# Fitting a nanobody to a hydrophobic sheet and an acidic loop on bL21

This site on large ribosomal subunit protein bL21, from a Candidatus Kuenenbacteria bacterium, posed a mixed chemical problem. Its strands presented mostly hydrophobic side chains, while the adjoining loop offered carboxylates and backbone polar groups. A binder had to cover the first surface without stranding polar atoms on the second. All structures and binding effects here were computed, not measured.

Target sequence: MSKIAVVRTGGKQYVVKEKDTIKAEKLNLNVGDKLDLEVLMLGEEDGSKVEVGQPVLSTKSKAKVVEQGRAKKIRVVHYKNKTRQHKVYGHRQPFTKLEIESLG

Starting nanobody, numbered sequentially along the chain: QVQLQESGGGLVQSGGSLRLSCAASRNISSLVWVGWYRQAPGNQRELVASIILYDILLYVDSVKGRFTISRDIAENTVYLQMNSLNPEDTAVYYCKGVTARGRISTAYWGKGTQVTVSS

In silico complex, binder last:
């Protein structure tokens, strides 16, 4: 029976197991750096032995930065008032890929 | 303390759809985990889909894109919409709810509803 956690970083939550990777909002860290993530829930993957924080548990999940990058380009449309033209800009959302080393 | 009752099972042709319901005797907003599980003959009961911490959805790979878990708080009911069914989905389907207070959790199970998908 594998353990799972719900972790929170960058205002978003992720259901993870050990060794999972997640793409989180950009963090100002270097590849190889380690960090703690908030843990909202621990349990087994089948929903047994559930432990829930109020809103977070006192234990922390350990993670390591494995990549700093940008997402695939998305189209961003802006309209100029005077010319009625629109411009399509490439926007690539920055992200930090994290590997979960321990759940808590 | 929480009673769960499944309904909506039955016999359906391959490719068909069913919607399962799990009615709860108490406010489902108090359940930190609600989920659907299934058990085929000779197999262990397995998770199919769950709602975790009220709004986080989890599906096993074999049902992604075909099944949708949802809930209606006003009706105290959890649903499983099952589309594109195939014979491998044949099982007894169980509803599970979990309450938790810190490290103490309690699980409640329904009695199950049979789903049979014919070729």
């Amino acid at each position: 029976m594998s353990k799972i956690a719900v972790v929170r970083t960058g205002g978003k939550q992720y259901v993870v197991k050990e060794k999972d990777t997640i793409k989180a909002e950009k963090l100002n860290l270097n590849v190889g750096d380690k960090l703690d993530l908030e843990v909202l829930m621990l349990g087994e993957e089948d929903g047994s032995k559930v432990e829930v924080g109020q809103p977070v548990l006192s234990t922390k999940s350990k993670a390591k930065v494995v990549e700093q990058g940008r997402a695939k380009k998305i189209r961003v449309v802006h309209y100029k008032n005077k010319t009625r033209q629109h411009k399509v800009y490439g926007h690539r959302q920055p992200f930090t890929k994290l590997e979960i080393e321990s759940l808590g | 303390q929480v009673q769960l009752q499944e309904s909506g099972g039955g016999l359906v042709q391959s490719g068909g759809s069913l919607r399962l319901s799990c009615a709860a005797s108490r406010n489902i907003s108090s359940l930190v985990w609600v989920g659907w599980y299934r058990q085929a003959p000779g197999n262990q009961r397995e998770l199919v889909a769950s709602i975790i911490l009220y709004d986080i959805l989890l599906y096993v790979d074999s049902v992604k894109g075909r099944f949708t878990i949802s809930r209606d708080i006003a009706e105290n009911t959890v649903y499983l919409q099952m589309n594109s069914l195939n014979p491998e989905d044949t099982a007894v389907y169980y509803c599970k709810g979990v309450t938790a207070r810190g490290r103490i959790s309690t699980a409640y199970w329904g009695k199950g509803t049979q789903v049979t998908v014919s070729s």

In the starting model, binder W33 and the CDR2 residues I52, L53 and I56 covered the strands around target I4, V6, Q13, L40 and M41. Binder Y37 and CDR3 met the loop from target D46 to V52. Every edit below was made in the binder and compared with the reference, the best design up to that point.

## Step 1: L53I, D55M, S105T

This variant was predicted to lose much of its affinity. L53 in CDR2 had lain against target V6, L40, M41 and V52, D55 had grazed target Q13, and S105 in CDR3 had hydrogen-bonded to the target V50 backbone. The variant could not be placed reliably, so neither new contacts nor a responsible edit could be identified. The starting design remained the reference.

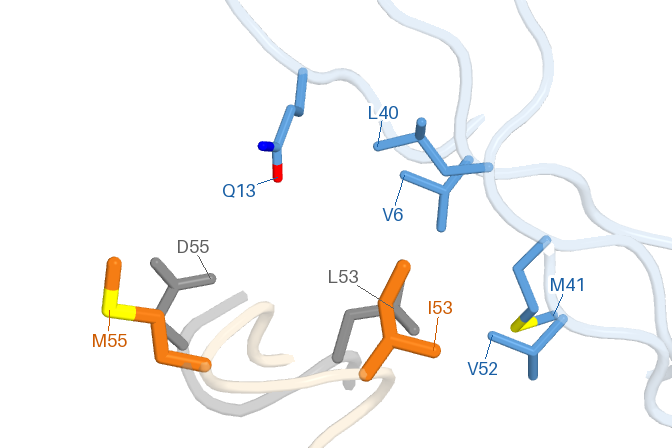
L53I and D55M near target V6, Q13, L40, M41 and V52, with old side chains in gray, new ones in orange and target residues in blue. Throughout, dashed lines are the polar contacts of just the one model drawn; the discussion ignores those that don't recur across predictions.

## Step 2: A100P

A100P made the binder bind worse in the prediction and was dropped. The CDR3 alanine had rested on target V52, whereas proline kept no consistent contact. Proline restricts the backbone and removes an amide hydrogen, which may have disturbed the loop's fit.

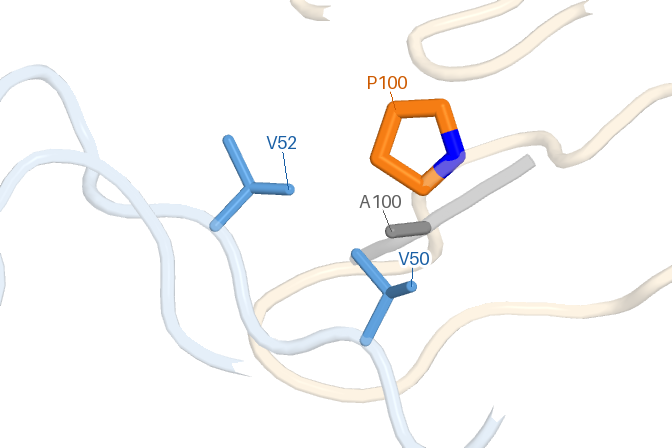
A100P with target V50 and V52.

## Step 3: I56L

The computed call for I56L was that binding went up. Leucine kept this CDR2 position's contacts with target V6 and Q13 and also reached V15. Binder I52 gained V15 too, while binder L53 lost target V52. Moving the branch one carbon away from the backbone probably let the side chain cover the sheet better. I56L entered the reference.

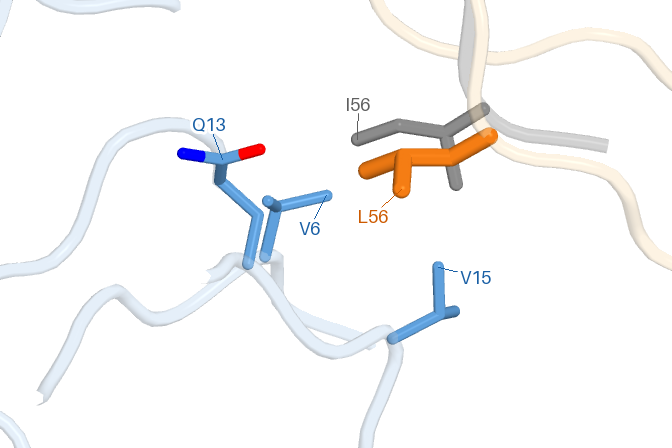
I56L with target V6, Q13 and V15.

## Step 4: I52L, L57T, L58R

This CDR2 variant was expected to gain affinity. L58 had only brushed target I4, but arginine lay along I4, V15 and K17 and formed a salt bridge with E45, despite the nearby positive charge of K17. L52 kept target M41 and gave up V15, which T57 now grazed.

Elsewhere, binder Y54 gained target Q13 and L40, and binder L56 gained Y14. Binder L53 lost V6 and L40, and binder K96 lost its hydrogen bond to G47. Arginine's long stem and charged tip plausibly suited this border between hydrophobic and charged residues, but no edit was isolated. All three were carried forward.

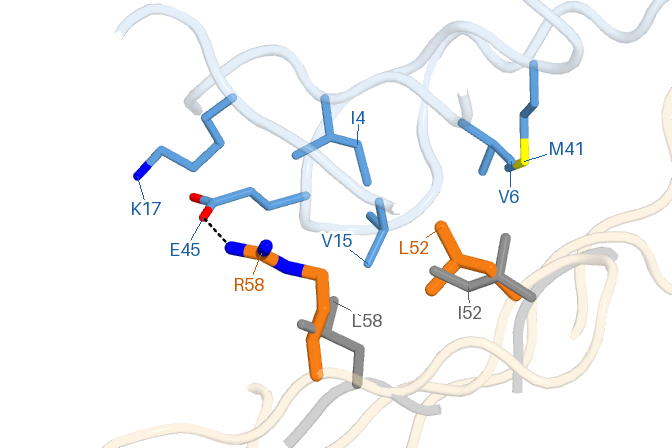
I52L and L58R with target I4, V6, V15, K17, M41 and E45.

## Step 5: L53I, R58Q, T99I

Introducing these edits left the predicted affinity about the same, and the reference stood. Q58 retained only target V15, giving up the E45 salt bridge but also the close approach of like charges at K17. I53 traded target V52 for V6 and L40 while keeping M41. Position 99 in CDR3 stayed off the target, and binder A100 lost V52. Either the salt bridge mattered little or other changes offset its loss.

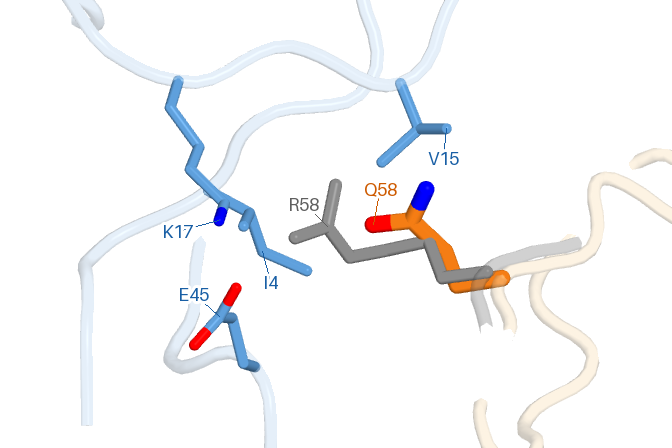
R58Q with target I4, V15, K17 and E45.

## Step 6: V32L, Y54F, R103S

Applied to the reference, this set disfavored modelled binding and was discarded. L32 in CDR1 still met target V52, and F54 kept tyrosine's contacts with target V6, Q13 and L40. S103 in CDR3 still touched target E51 but lacked arginine's salt bridge. That was the visible loss, although the missing hydroxyl at 54 or added bulk at 32 could also have contributed.

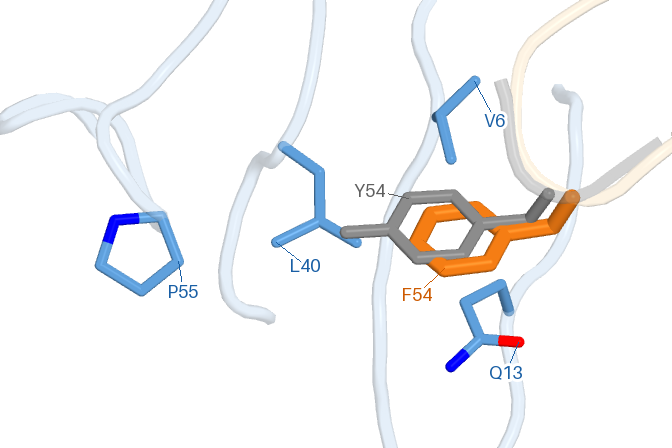
Y54F with target V6, Q13, L40 and P55.

## Step 7: L56I

The L56I variant suffered a large predicted loss of affinity, so leucine stayed. Both isomers touched target V6, Q13, Y14 and V15, and the contacts therefore did not explain the result. Together with step 3, it suggested that branching next to the backbone fitted poorly here.

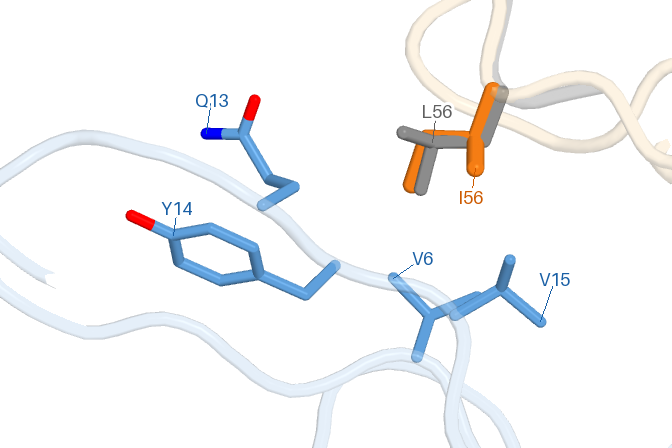
L56I with target V6, Q13, Y14 and V15.

## Step 8: Y54W, L56V, A100N

These edits made the binder bind far worse in the model, and none was kept. V56, shorter than leucine and branched like isoleucine, lost target V6 and Y14. W54 added target M41 as binder W33 and L53 lost it, and binder Y37 lost its hydrogen bond to D46. N100 gained a hydrogen bond to the target V50 backbone, and binder V32 also reached V50. Valine was a reasonable suspect after step 7, but the bulky tryptophan may also have displaced its neighbors.

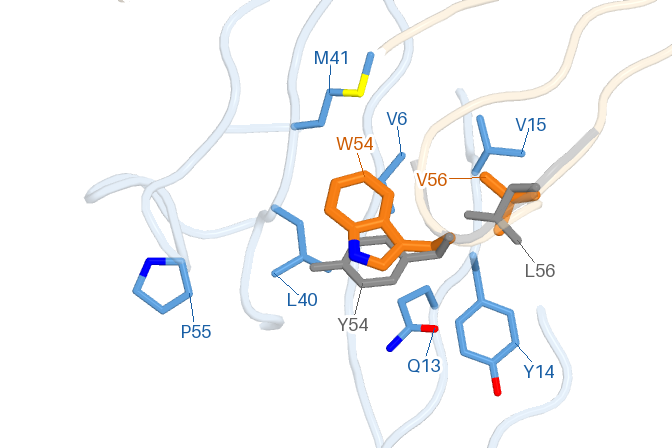
Y54W and L56V with target V6, Q13, Y14, V15, L40, M41 and P55.

## Step 9: I104S

For I104S, predicted binding was flat, and the reference was unchanged. This CDR3 isoleucine had made no lasting target contact, and serine only skimmed target V50. The position apparently lay too far from the interface for hydrophobicity to matter.

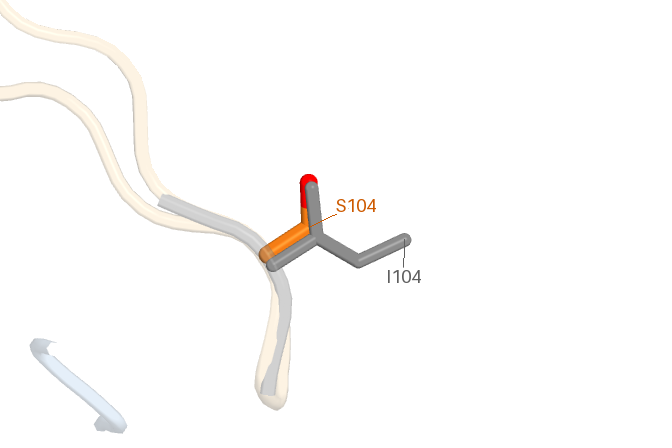
I104S, with no target residue close enough to be drawn.

## Step 10: G102N

The G102N variant was expected to match the reference's affinity and was not adopted. The CDR3 glycine had lightly touched target V50, E51 and V52, whereas asparagine stayed clear. Binder V98, A100 and R103 lost packing against V50, V52 and E51, respectively, while binder S105 gained a hydrogen bond to the target K49 backbone. CDR3 seemed able to rearrange at little net cost.

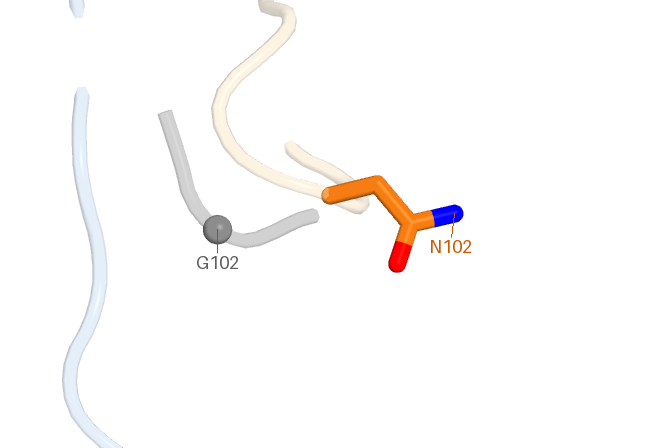
G102N, with no target residue near enough to show.

## Step 11: K96N

Introducing K96N lowered the computed affinity, so lysine was retained. From the base of CDR3 it had hydrogen-bonded to the target D46 backbone, which the shorter asparagine scarcely reached. Binder A100 also lost V52, R103 its E51 salt bridge, and S105 its packing against V50. A long, positive donor probably helped hold the acidic loop against CDR3.

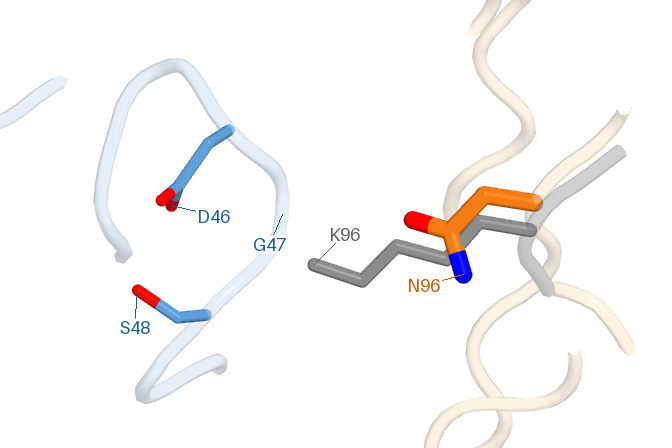
K96N with target D46, G47 and S48.

## Step 12: W33N

Applied to the reference, W33N weakened predicted binding and was set aside. The CDR1 tryptophan had spanned target M41, D46 and G47, but asparagine kept only G47. Binder framework residues Y37 and L47 gained packing against D46 and E45, while binder V98, A100 and S105 lost packing around V50 and V52. The broad ring likely bridged sheet and loop in a way a small amide could not.

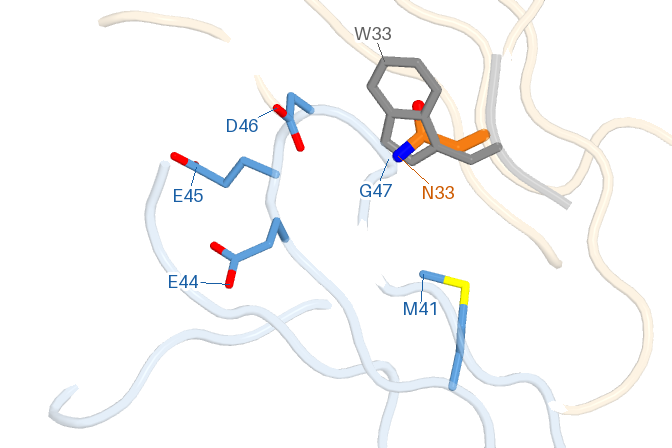
W33N with target M41, E44, E45, D46 and G47.

## Step 13: L56Q

The L56Q variant lost affinity in the prediction, and leucine again stayed. Glutamine kept target V6, Q13, Y14 and V15 and added a hydrogen bond to the V15 backbone. Binder L52 gained V6, and binder A100 lost V52. The new bond probably did not repay the cost of removing water from an amide beside valines. With the isoleucine results, this suggested that both polarity and shape mattered here.

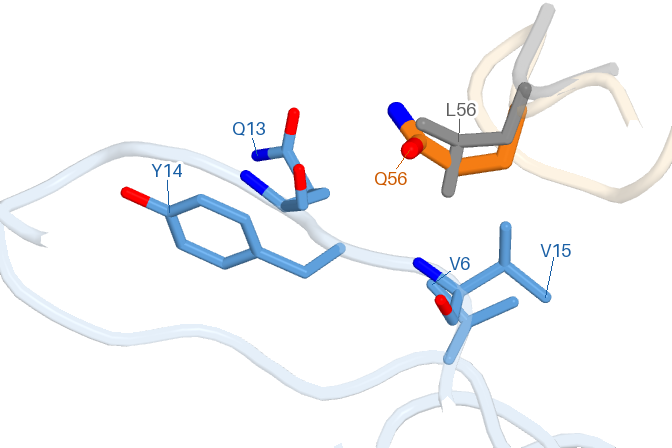
L56Q with target V6, Q13, Y14 and V15.

## Step 14: L53Y, G102R, R103H

Together these edits made the modelled binding worse, and they were dropped. Y53 touched target M41 and V52 as leucine had. Neither R102 nor H103 held a target contact, so the packing and salt bridge with target E51 disappeared. Placing the arginine one position earlier did not preserve that pairing, though the cost could not be assigned to one edit.

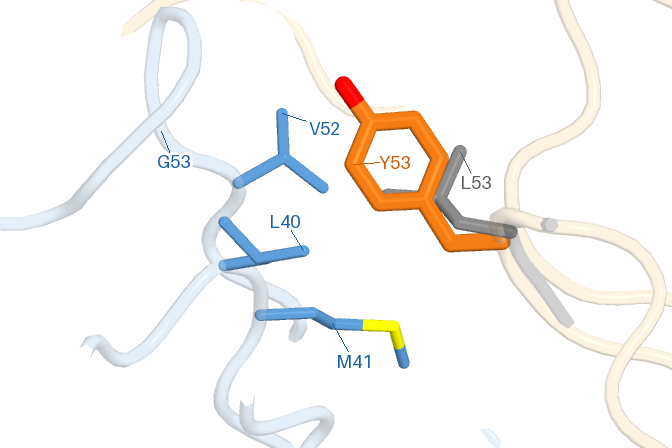
L53Y with target L40, M41, V52 and G53.

## Step 15: Y54I

The computed call for Y54I was that binding fell sharply, so tyrosine was kept. Its ring had extended from CDR2 across target V6, Q13 and L40, whereas isoleucine reached only Q13. Hydrophobicity alone appeared insufficient without the reach to cover V6 and L40.

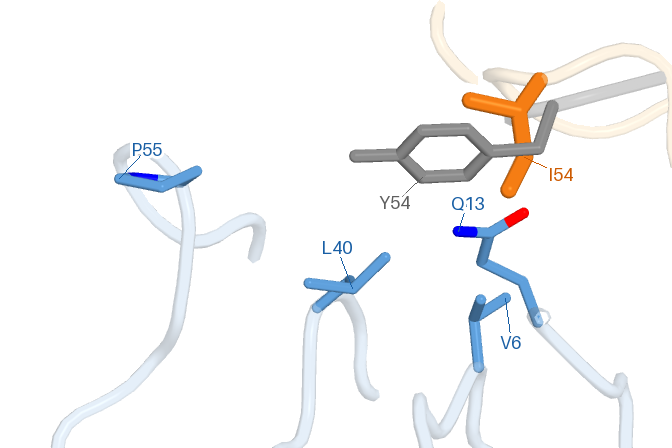
Y54I with target V6, Q13, L40 and P55.

## Step 16: L53R

The L53R variant was predicted to hold its affinity and did not replace the reference. Arginine kept target M41, lost V52 and hydrogen-bonded to the L40 backbone, so it may have exchanged some packing for a polar contact. Binder R103 lost its E51 salt bridge without a net penalty, which cautioned against blaming that bridge alone for steps 6 and 14.

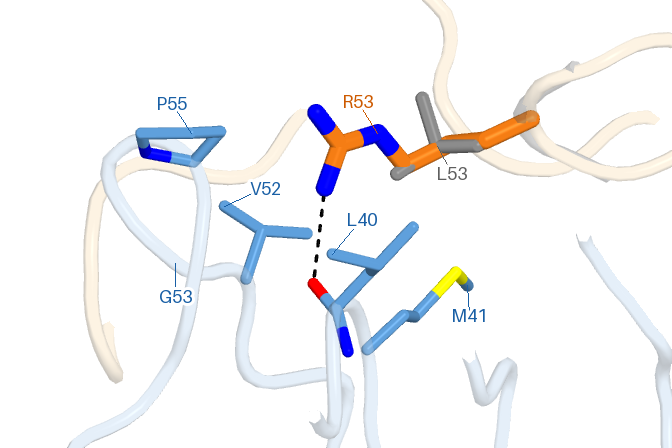
L53R with target L40, M41, V52, G53 and P55.

## Step 17: L52S

Introducing L52S greatly lowered the predicted affinity, and it was discarded. Leucine had pressed against target M41, while serine only skimmed V6, V15 and M41. Binder R58 also lost target I4. A small polar side chain probably left this hydrophobic patch poorly filled.

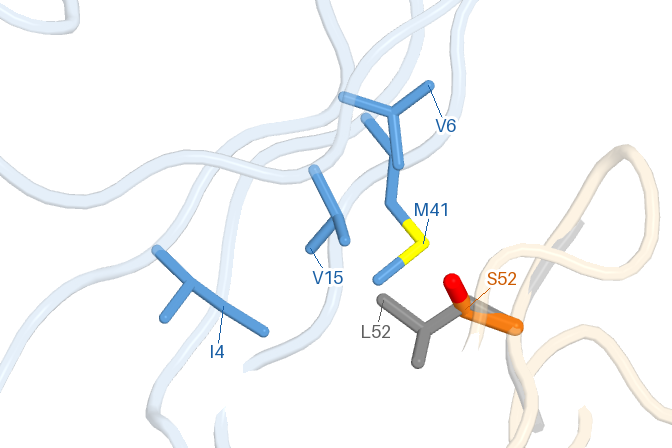
L52S with target I4, V6, V15 and M41.

## Step 18: W33R, Y54V, T57Y

Applied to the reference, this set strongly disfavored computed binding and was not kept. It replaced the rings that had covered target M41, D46 and G47 (binder W33) and V6, Q13 and L40 (binder Y54), along with a threonine that had grazed V15. No dependable binding arrangement emerged, so the new contacts were unknown. The loss agreed with steps 12 and 15 without isolating a cause.

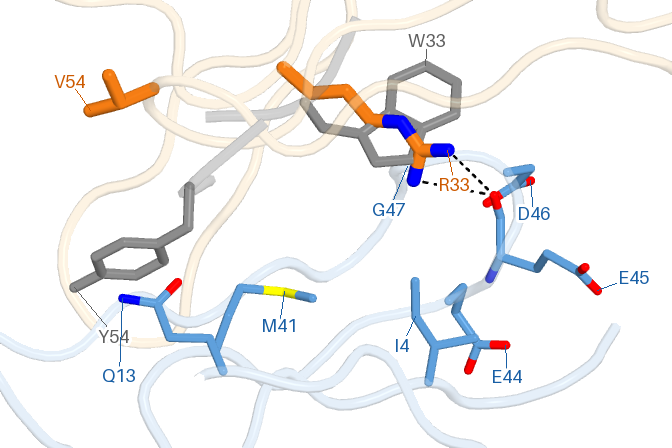
W33R and Y54V with target I4, Q13, M41, E44, E45, D46 and G47.

## The final design

The best design was the reference from step 4, carrying I52L, I56L, L57T and L58R. It was predicted to bind far better than the start, with a confidently modelled interface.

Final sequence: QVQLQESGGGLVQSGGSLRLSCAASRNISSLVWVGWYRQAPGNQRELVASILLYDLTRYVDSVKGRFTISRDIAENTVYLQMNSLNPEDTAVYYCKGVTARGRISTAYWGKGTQVTVSS

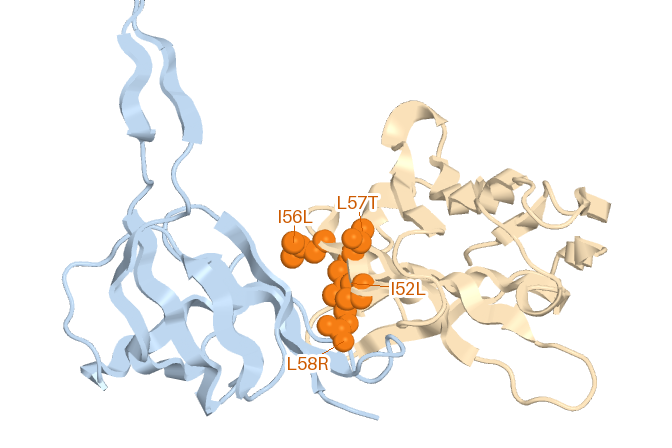
The final complex, with the target in pale blue, the binder in pale orange and side chains that differ from the start as orange spheres.

## What this target wants

On the sheet, the predictions favored well-fitted hydrophobic cover from CDR2: leucine at binder 56 over target V6, Q13, Y14 and V15, tyrosine at 54 across V6, Q13 and L40, and a sizeable aliphatic residue at 52 against M41. Toward the acidic loop, they favored tryptophan at binder 33 and lysine at 96, reaching the target D46 backbone.

Arginines at binder 58 and 103 paired with target E45 and E51, but neither salt bridge was shown to be essential. Binder positions 53, 102 and 104 each accepted a polar replacement with little predicted change.

The predictions argued against β-branched or polar residues at binder 56, a shorter aliphatic residue at 54, small polar residues at 33, 52 or 96, and proline at 100. At position 56 especially, they favored a nonpolar side chain of matching shape over an extra hydrogen bond.